# Substitutions in an antibody Fv modelled against ferredoxin

Target, ferredoxin: MGAKVRIDRDTCIGCGACTALVPSFFEQNPDDGKAQVTEKYRSGGDPASGDVPDELLNDVKSAAEGCPVSAIKVEE

Starting Fv, with the heavy chain (HC) and light chain (LC) each numbered sequentially: VH: EVQLVESGGGLVQPGGSLRLSCAASGFTLSEYIIHWVRQAPGKGLEWVASIYTLGGVTYYADSVKGRFTISADTSKNTAYLQMNSLRAEDTAVYYCARNTKREFDYWGQGTLVTVSS VL: DIQMTQSPSSLSASVGDRVTITCRASQRLNEFGKLAWYQQKPGKAPKLLIYSDSNLQSGVPSRFSGSRSGTDFTLTISSLQPEDFATYYCQQLASGGIWTFGQGTKVEIK

Co-folded model of the target and the binder:
Amino acid sequence: MGAKVRIDRDTCIGCGACTALVPSFFEQNPDDGKAQVTEKYRSGGDPASGDVPDELLNDVKSAAEGCPVSAIKVEE
Amino acid sequence: EVQLVESGGGLVQPGGSLRLSCAASGFTLSEYIIHWVRQAPGKGLEWVASIYTLGGVTYYADSVKGRFTISADTSKNTAYLQMNSLRAEDTAVYYCARNTKREFDYWGQGTLVTVSS
Amino acid sequence: DIQMTQSPSSLSASVGDRVTITCRASQRLNEFGKLAWYQQKPGKAPKLLIYSDSNLQSGVPSRFSGSRSGTDFTLTISSLQPEDFATYYCQQLASGGIWTFGQGTKVEIK
């Protein structure tokens, strides 16, 4: 089953760690510098929500675990 | 044991400079967000600045932007607050605190900065 | 920037009383838990009580609880004890990497 991602963009500090780790799934919004899901994987066009393909799941989990403010939630 | 120890406080005249240190032990400082929080005598807590060394980011309260610089030396496991152009309203106890992945879970005991003629 | 307005600024209560302290955010926040509560006794550094709106920090007595309703965040002490004499602060992460404290509530034991 596919996993879901939610990003707490209010808490996000814009450090770029998740974007560097999984650039195909995470990007920095150019206006506020905060993490968002890339358009390809966005759920319903919501930049804070994404559908995680199986091949990226471990990398996305690692990005969530590495977030210094726990702004990335992964639901399986 | 996680510990944060502030030092470098003292008496300084308006317009002067001071550098505070926050020595960390029991954890790797660069892996956490480190904050400076101040408290003027009889007043509340005011967040001042933050650094996340591993992520290469710093943030400042508007009241100190352009005057204060937060930094870290990972080889000494120590964060710093360089305070320039000090004003009487900067008089406070300055705490450093560690951000867990949620909130500020460990605080130092504070160091007093007095800005007075 | 998001402001946290904490009320009341001070209160007096008797041992055993239920005490409620509120922080109101100046803007709507998303559904994620955002608020911490700290206790500070005179001459001491603050101590974390509640994180993510309602989660009790390890070693904190169960008489402390936190909740959220809309933009209002509440700290409750269900039965005030003599050791709860302190000043309480709310705190949250604001947009742009700024952390914001409420103004504080001084709790005095009557």

All structures and outcomes described here come from computational prediction, not from measurement.

## Trial 1: LC Gly97 to Ala

LC Gly97, in CDR-L3, makes only glancing contact with target Ile13. The Ala variant is predicted to bind ferredoxin more tightly than the starting Fv and becomes the parent sequence.

Ala97 brushes target Asp10 and Ile13, but most of the change is elsewhere. HC Arg102 gains a hydrogen bond to target Thr11, LC Phe32 reaches target Ala71, and LC Glu31 approaches the like-charged target Glu75. HC Val57 loses target Cys15, and the LC Asn30 side chain releases target Asp10. A methyl group may restrict the loop's flexibility and settle the interface while adding little bulk.

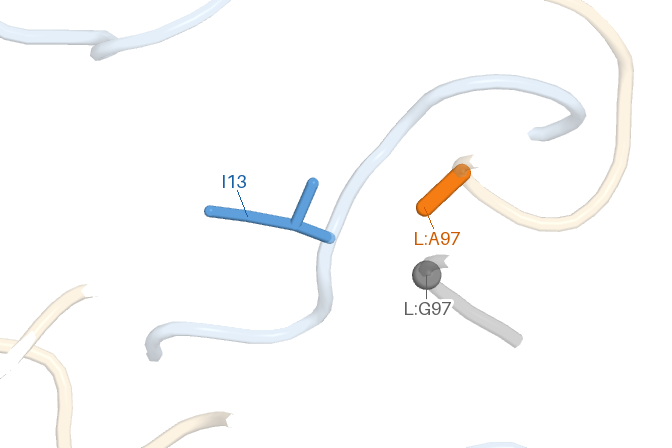
LC Gly97 to Ala beside target Ile13, with the old side chain in gray, the new one in orange and target residues in blue. Each close-up shows one of several predicted models, with close polar atoms joined by dashes; the text counts only contacts that most of the models share.

## Trial 2: HC Lys101 to Arg

HC Lys101, in CDR-H3, hydrogen bonds to the backbone of target Glu65 and Cys67 and lies against target Ser70. The predicted effect of Arg on binding is detrimental, and Lys is retained.

Arg101 reproduces these contacts, while HC Ile33 loses its packing against target Ile13. The broader guanidinium group may satisfy the same backbone carbonyls only at the cost of a small shift in the surrounding interface.

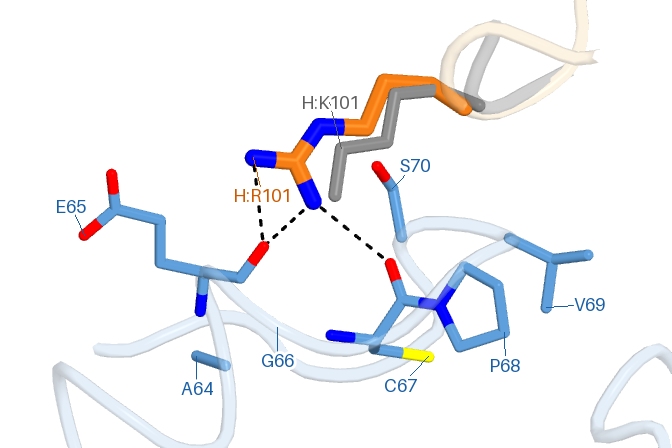
HC Lys101 to Arg, with target residues Ala64 through Ser70.

## Trial 3: HC Ile34 to Met, HC Glu103 to His and LC Ala94 to Thr

HC Ile34 (CDR-H1) and HC Glu103 (CDR-H3) have no persistent contact with the target, and LC Ala94 (CDR-L3) only grazes target Asp10 and Thr11. For this combination against ferredoxin, the prediction is favorable, and all three substitutions enter the parent sequence.

Met34 and His103 also stay clear of the target, and Thr94 keeps the same marginal contacts, so the contacts do not explain the gain. Removing a negative charge near an acidic target could help, as could altered support for the loops, but no single substitution can be credited.

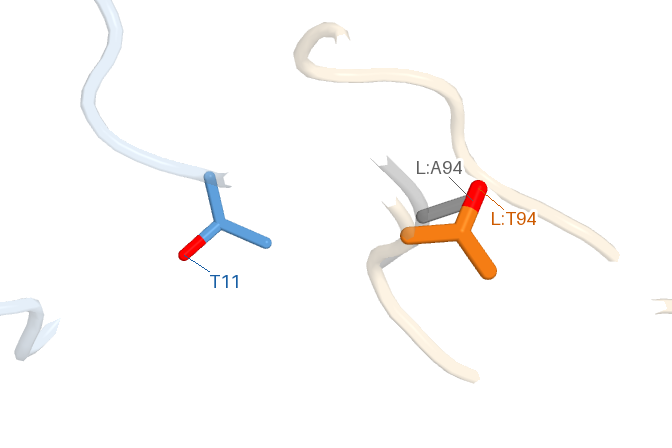
LC Ala94 to Thr, with target Thr11.

## Trial 4: LC Gly33 to Ser

LC Gly33 sits in CDR-L1 and does not consistently touch the target. Ser leaves the predicted affinity essentially as it is, and the parent sequence keeps Gly.

Ser33 makes no lasting contact either. Nearby, LC Glu31 loses a salt bridge to target Lys73 but also moves away from target Glu75. The lost attraction and the relieved repulsion may roughly cancel.

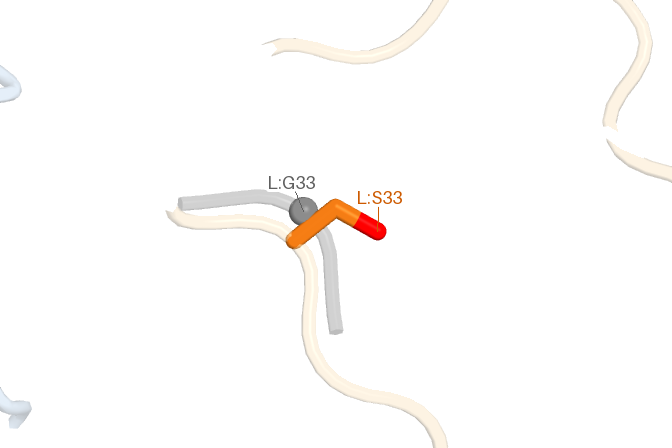
LC Gly33 to Ser, with no target residue near enough to be drawn.

## Trial 5: LC Glu31 to Trp

LC Glu31, in CDR-L1, forms salt bridges with Arg6 and Lys73 on the target's strands, close to target Glu75. The Trp variant is predicted to bind far less tightly than the parent sequence and is discarded.

The variant cannot be placed reliably on the target, so its contacts are unknown. A bulky, neutral indole cannot pair with the basic residues as a carboxylate does. The salt bridges appear to be worth the proximity to target Glu75, although the size of Trp may also contribute.

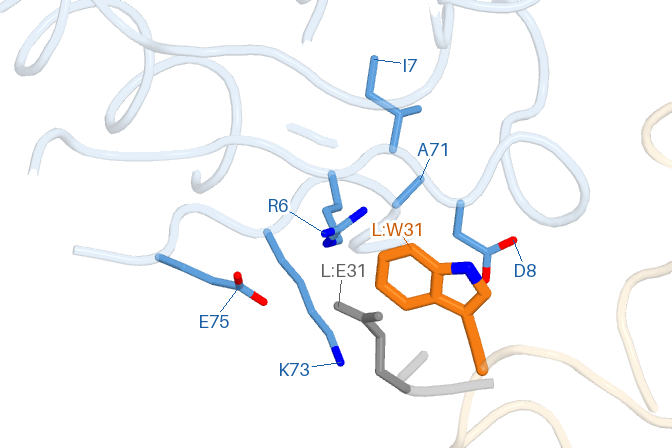
LC Glu31 to Trp, with target Arg6, Ile7, Asp8, Ala71, Lys73 and Glu75.

## Trial 6: HC Tyr52 to Gly

HC Tyr52, in CDR-H2, rests against the target loop residues Ile13, Cys15 and Pro68. The computed effect of Gly on binding is strongly detrimental, and Tyr remains.

No dependable binding mode emerges. Removing the ring probably leaves this nonpolar patch uncovered, and Gly may also loosen the CDR backbone.

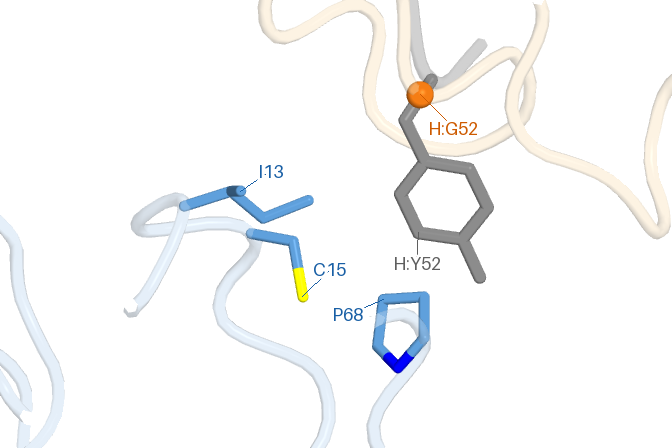
HC Tyr52 to Gly, with the variant laid onto the parent's pose beside target Ile13, Cys15 and Pro68.

## Trial 7: HC Thr100 to Asn

HC Thr100 lies in CDR-H3 without any sustained target contact. Asn at this position is predicted to be favorable for binding and is carried into the parent sequence.

Asn100 does not engage the target either, and the new contact is on the other chain, between LC Ser95 and target Asp10. This does little to explain the result. Asn allows backbone conformations that β-branched Thr disfavors, so it may help the loop present the adjacent HC Lys101 and Arg102.

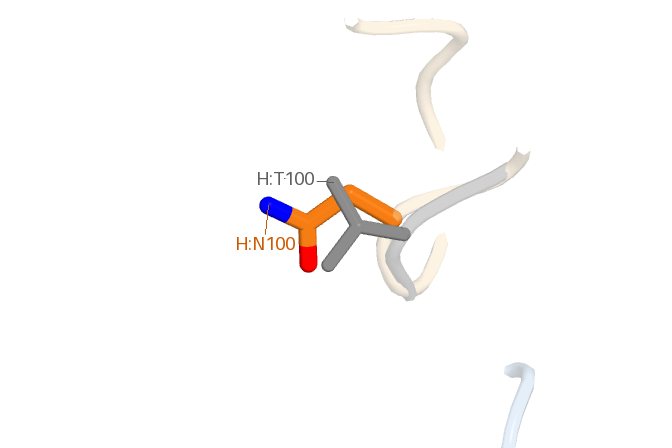
HC Thr100 to Asn, with no target residue close enough to appear.

## Trial 8: LC Phe32 to Lys

LC Phe32, in CDR-L1, lies across target Arg6, Ile7 and Asp8 and the neighboring stretch of Ala71, Ile72 and Lys73. Lys sharply weakens the predicted affinity, and the parent sequence is unchanged.

The modelled placement of this variant is too uncertain to assign contacts. A flexible chain is probably a poor replacement for a flat ring over this broad surface. Although target Asp8 is near, the new positive charge would also face target Arg6 and Lys73.

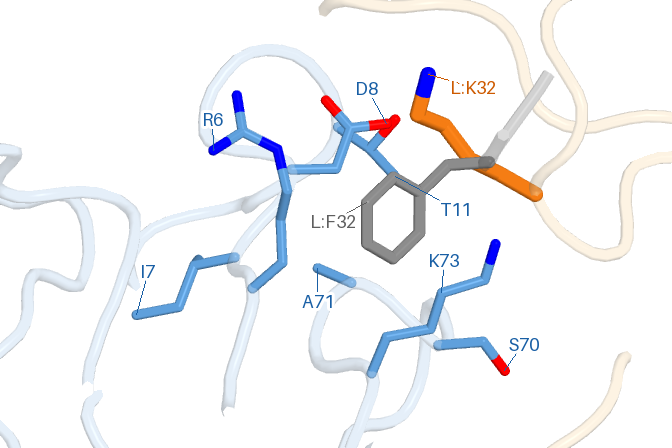
LC Phe32 to Lys, with target Arg6, Ile7, Asp8, Thr11, Ser70, Ala71 and Lys73.

## Trial 9: HC Arg102 to Val

HC Arg102, in CDR-H3, forms a salt bridge with target Asp8 and hydrogen bonds to target Thr11 and the backbone of target Val69. The Val variant is predicted to bind much less tightly than the parent sequence and is not kept.

Val102 offers only nonpolar contact with target Val69. HC Val57 also loses target Ile13, LC Phe32 loses target Ala71, and LC Glu31 moves away from target Glu75. Arg likely matters because its reach, charge and hydrogen-bond donors let it join separate target loops, which Val cannot do.

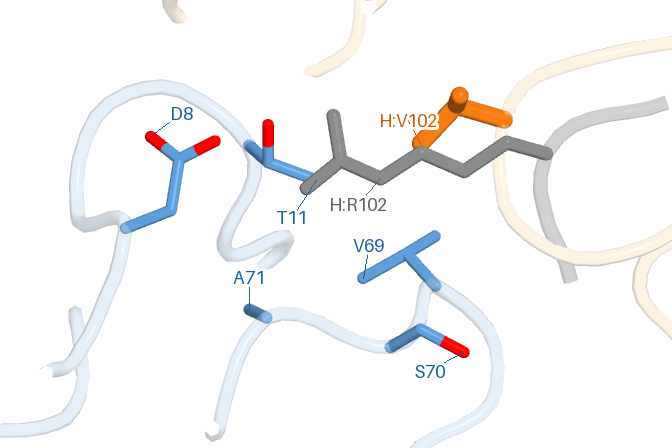
HC Arg102 to Val, with target Asp8, Thr11, Val69, Ser70 and Ala71.

## Trial 10: HC Arg102 to Ala

The same Arg, with its polar links to target Asp8, Thr11 and Val69, is here replaced by Ala. The predicted effect on binding is severely detrimental, so Arg stays.

Ala102 touches only target Val69. LC Lys34 takes up a salt bridge with target Asp8 and a hydrogen bond to the backbone of target Ser70, and LC Trp99 meets target Val69. Meanwhile, HC Tyr52 and Val57 lose target Ile13. The new contacts evidently do not compensate, and the similar results for Ala and Val point to the missing Arg interactions rather than to crowding by a branched side chain.

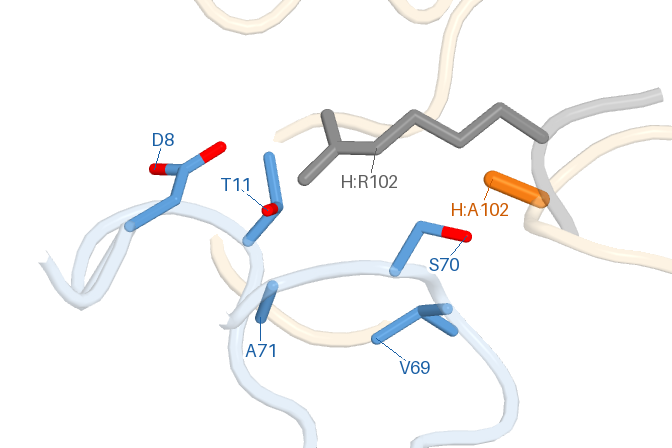
HC Arg102 to Ala, with target Asp8, Thr11, Val69, Ser70 and Ala71.

## Trial 11: HC Asn99 to Ser

HC Asn99, at the start of CDR-H3, hydrogen bonds to the backbone of target Pro68. Ser has no clear effect on predicted binding and is not adopted.

The shorter side chain no longer holds a target contact. HC Arg102 gains packing against target Thr11, while LC Ser95 loses target Asp10. The Asn hydrogen bond may contribute little, or the adjustment at Arg102 may offset its loss.

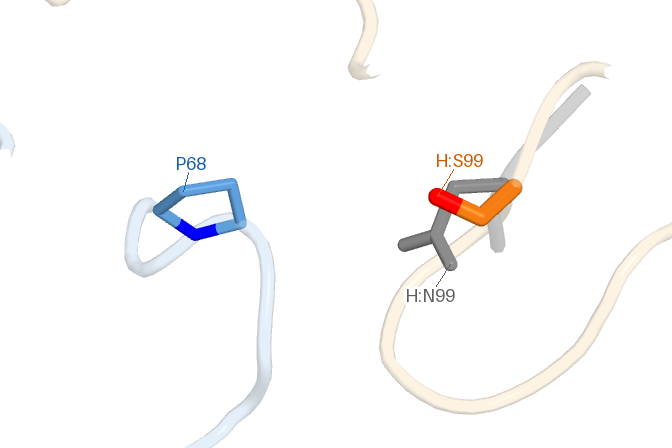
HC Asn99 to Ser, with target Pro68.

## Trial 12: LC Ala97 to Phe

LC Ala97, introduced in trial 1, now skims the target loop from Asp10 to Ile13. Phe weakens the predicted affinity, and the parent sequence retains Ala.

The ring sits against target Ile13 and Val69, but LC Phe32 loses target Ile72. Added hydrophobic contact is therefore not sufficient. Taken with trial 1, this suggests that the site suits a methyl group, whereas a ring may displace the light chain slightly.

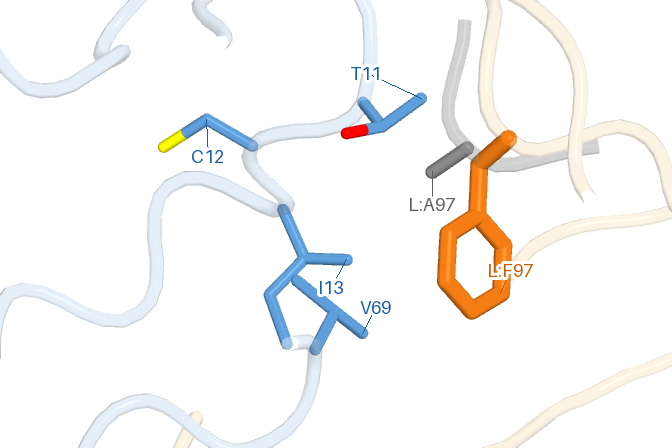
LC Ala97 to Phe, with target Thr11, Cys12, Ile13 and Val69.

## Trial 13: HC Tyr52 to Trp

HC Tyr52, which covers target Ile13, Cys15 and Pro68, is here exchanged for a larger aromatic residue. The Trp variant is predicted to bind less tightly than the parent sequence and is set aside.

Trp52 keeps target Ile13 and Cys15 but trades Pro68 for Ala17. The penalty is smaller than for Gly, suggesting that a ring is valuable here and that Tyr is better shaped to span both target loops.

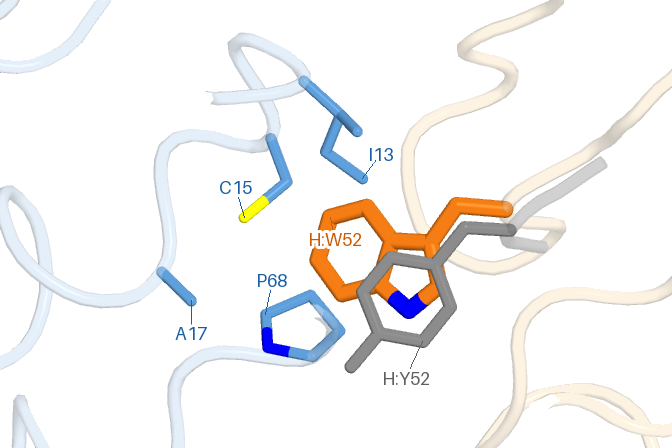
HC Tyr52 to Trp, with target Ile13, Cys15, Ala17 and Pro68.

## Trial 14: LC Thr94 to Ile

LC Thr94, introduced in trial 3, is in marginal contact with target Asp10 and Thr11. The computed effect of Ile on binding is neutral, and Thr is kept.

Ile94 touches the same residues just as lightly, while LC Ser95 loses target Asp10. The Thr hydroxyl appears dispensable, consistent with a position at the edge of the interface.

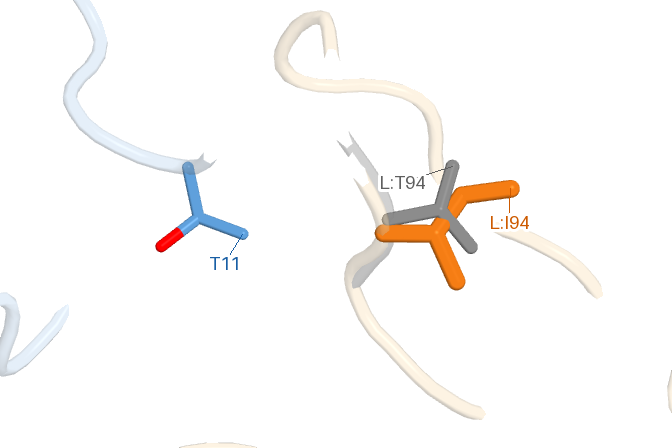
LC Thr94 to Ile, with target Thr11.

## Trial 15: HC Val57 to Leu, HC Lys101 to Ala and HC Arg102 to Leu

HC Val57 (CDR-H2) lies against target Ile13. HC Lys101 engages target Glu65, Cys67 and Ser70, and HC Arg102 engages target Asp8, Thr11 and Val69. The combination is predicted to be highly unfavorable for binding, and none of it is carried forward.

No well-defined complex is obtained. Trials 9 and 10 suggest that losing Arg102 could alone account for a large decline, and Ala101 also removes the side chain that bonds to the target backbone. The individual contributions, including that of Leu57, cannot be separated.

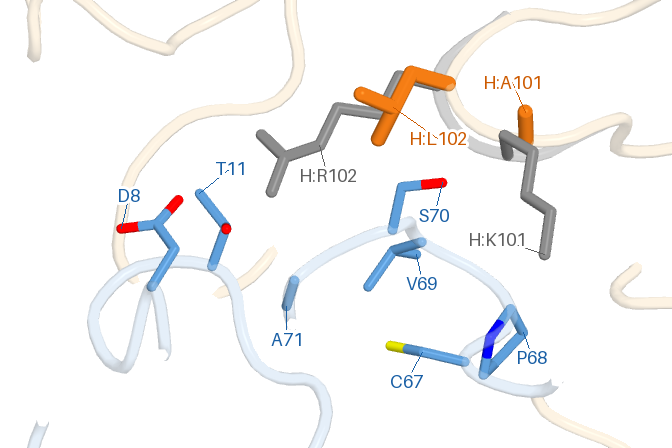
HC Arg102 to Leu and HC Lys101 to Ala, with the variant laid onto the parent's pose beside target Asp8, Thr11 and Cys67 through Ala71.

## Final design

The best design is the parent sequence established in trial 7. It carries HC Ile34 to Met, Thr100 to Asn and Glu103 to His, together with LC Ala94 to Thr and Gly97 to Ala. It is predicted to bind far better than the starting Fv, and its interface is modelled with confidence.

Final Fv: VH: EVQLVESGGGLVQPGGSLRLSCAASGFTLSEYIMHWVRQAPGKGLEWVASIYTLGGVTYYADSVKGRFTISADTSKNTAYLQMNSLRAEDTAVYYCARNNKRHFDYWGQGTLVTVSS VL: DIQMTQSPSSLSASVGDRVTITCRASQRLNEFGKLAWYQQKPGKAPKLLIYSDSNLQSGVPSRFSGSRSGTDFTLTISSLQPEDFATYYCQQLTSGAIWTFGQGTKVEIK

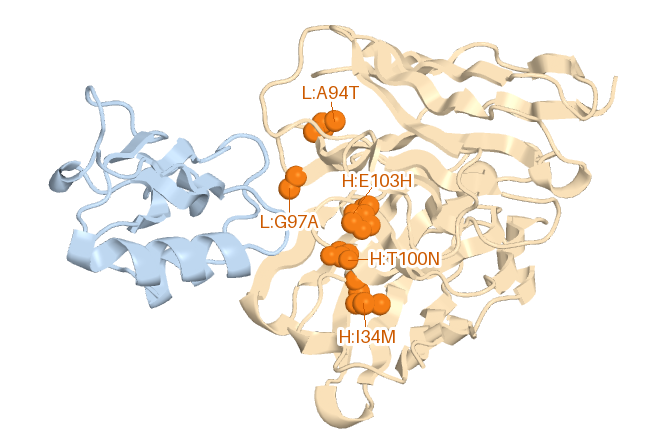
The final complex, with ferredoxin in pale blue, the Fv in pale orange and the side chains that differ from the start as orange spheres.

## What the predictions favor against ferredoxin

In CDR-H3, the predictions favor Arg at HC 102, linking target Asp8, Thr11 and the Val69 backbone, and Lys over Arg at HC 101, facing the backbone of target Glu65 and Cys67. The nonpolar patch of target Ile13, Cys15 and Pro68 is best served by Tyr among the residues tried at HC 52, with HC Ile33, Val57 and Tyr59 alongside. On the target's strands, the models favor a carboxylate at LC 31 for target Arg6 and Lys73, and the flat ring of Phe at LC 32.

The predicted gains come from modest changes at or behind the edge of the interface, including Ala at LC 97 and Asn at HC 100, while LC 33, LC 94 and HC 99 tolerate the alternatives tried. The predictions argue against nonpolar replacements for HC Arg102 or LC Glu31, removing the ring at HC 52, placing Lys at LC 32, and adding bulk at HC 52 or LC 97.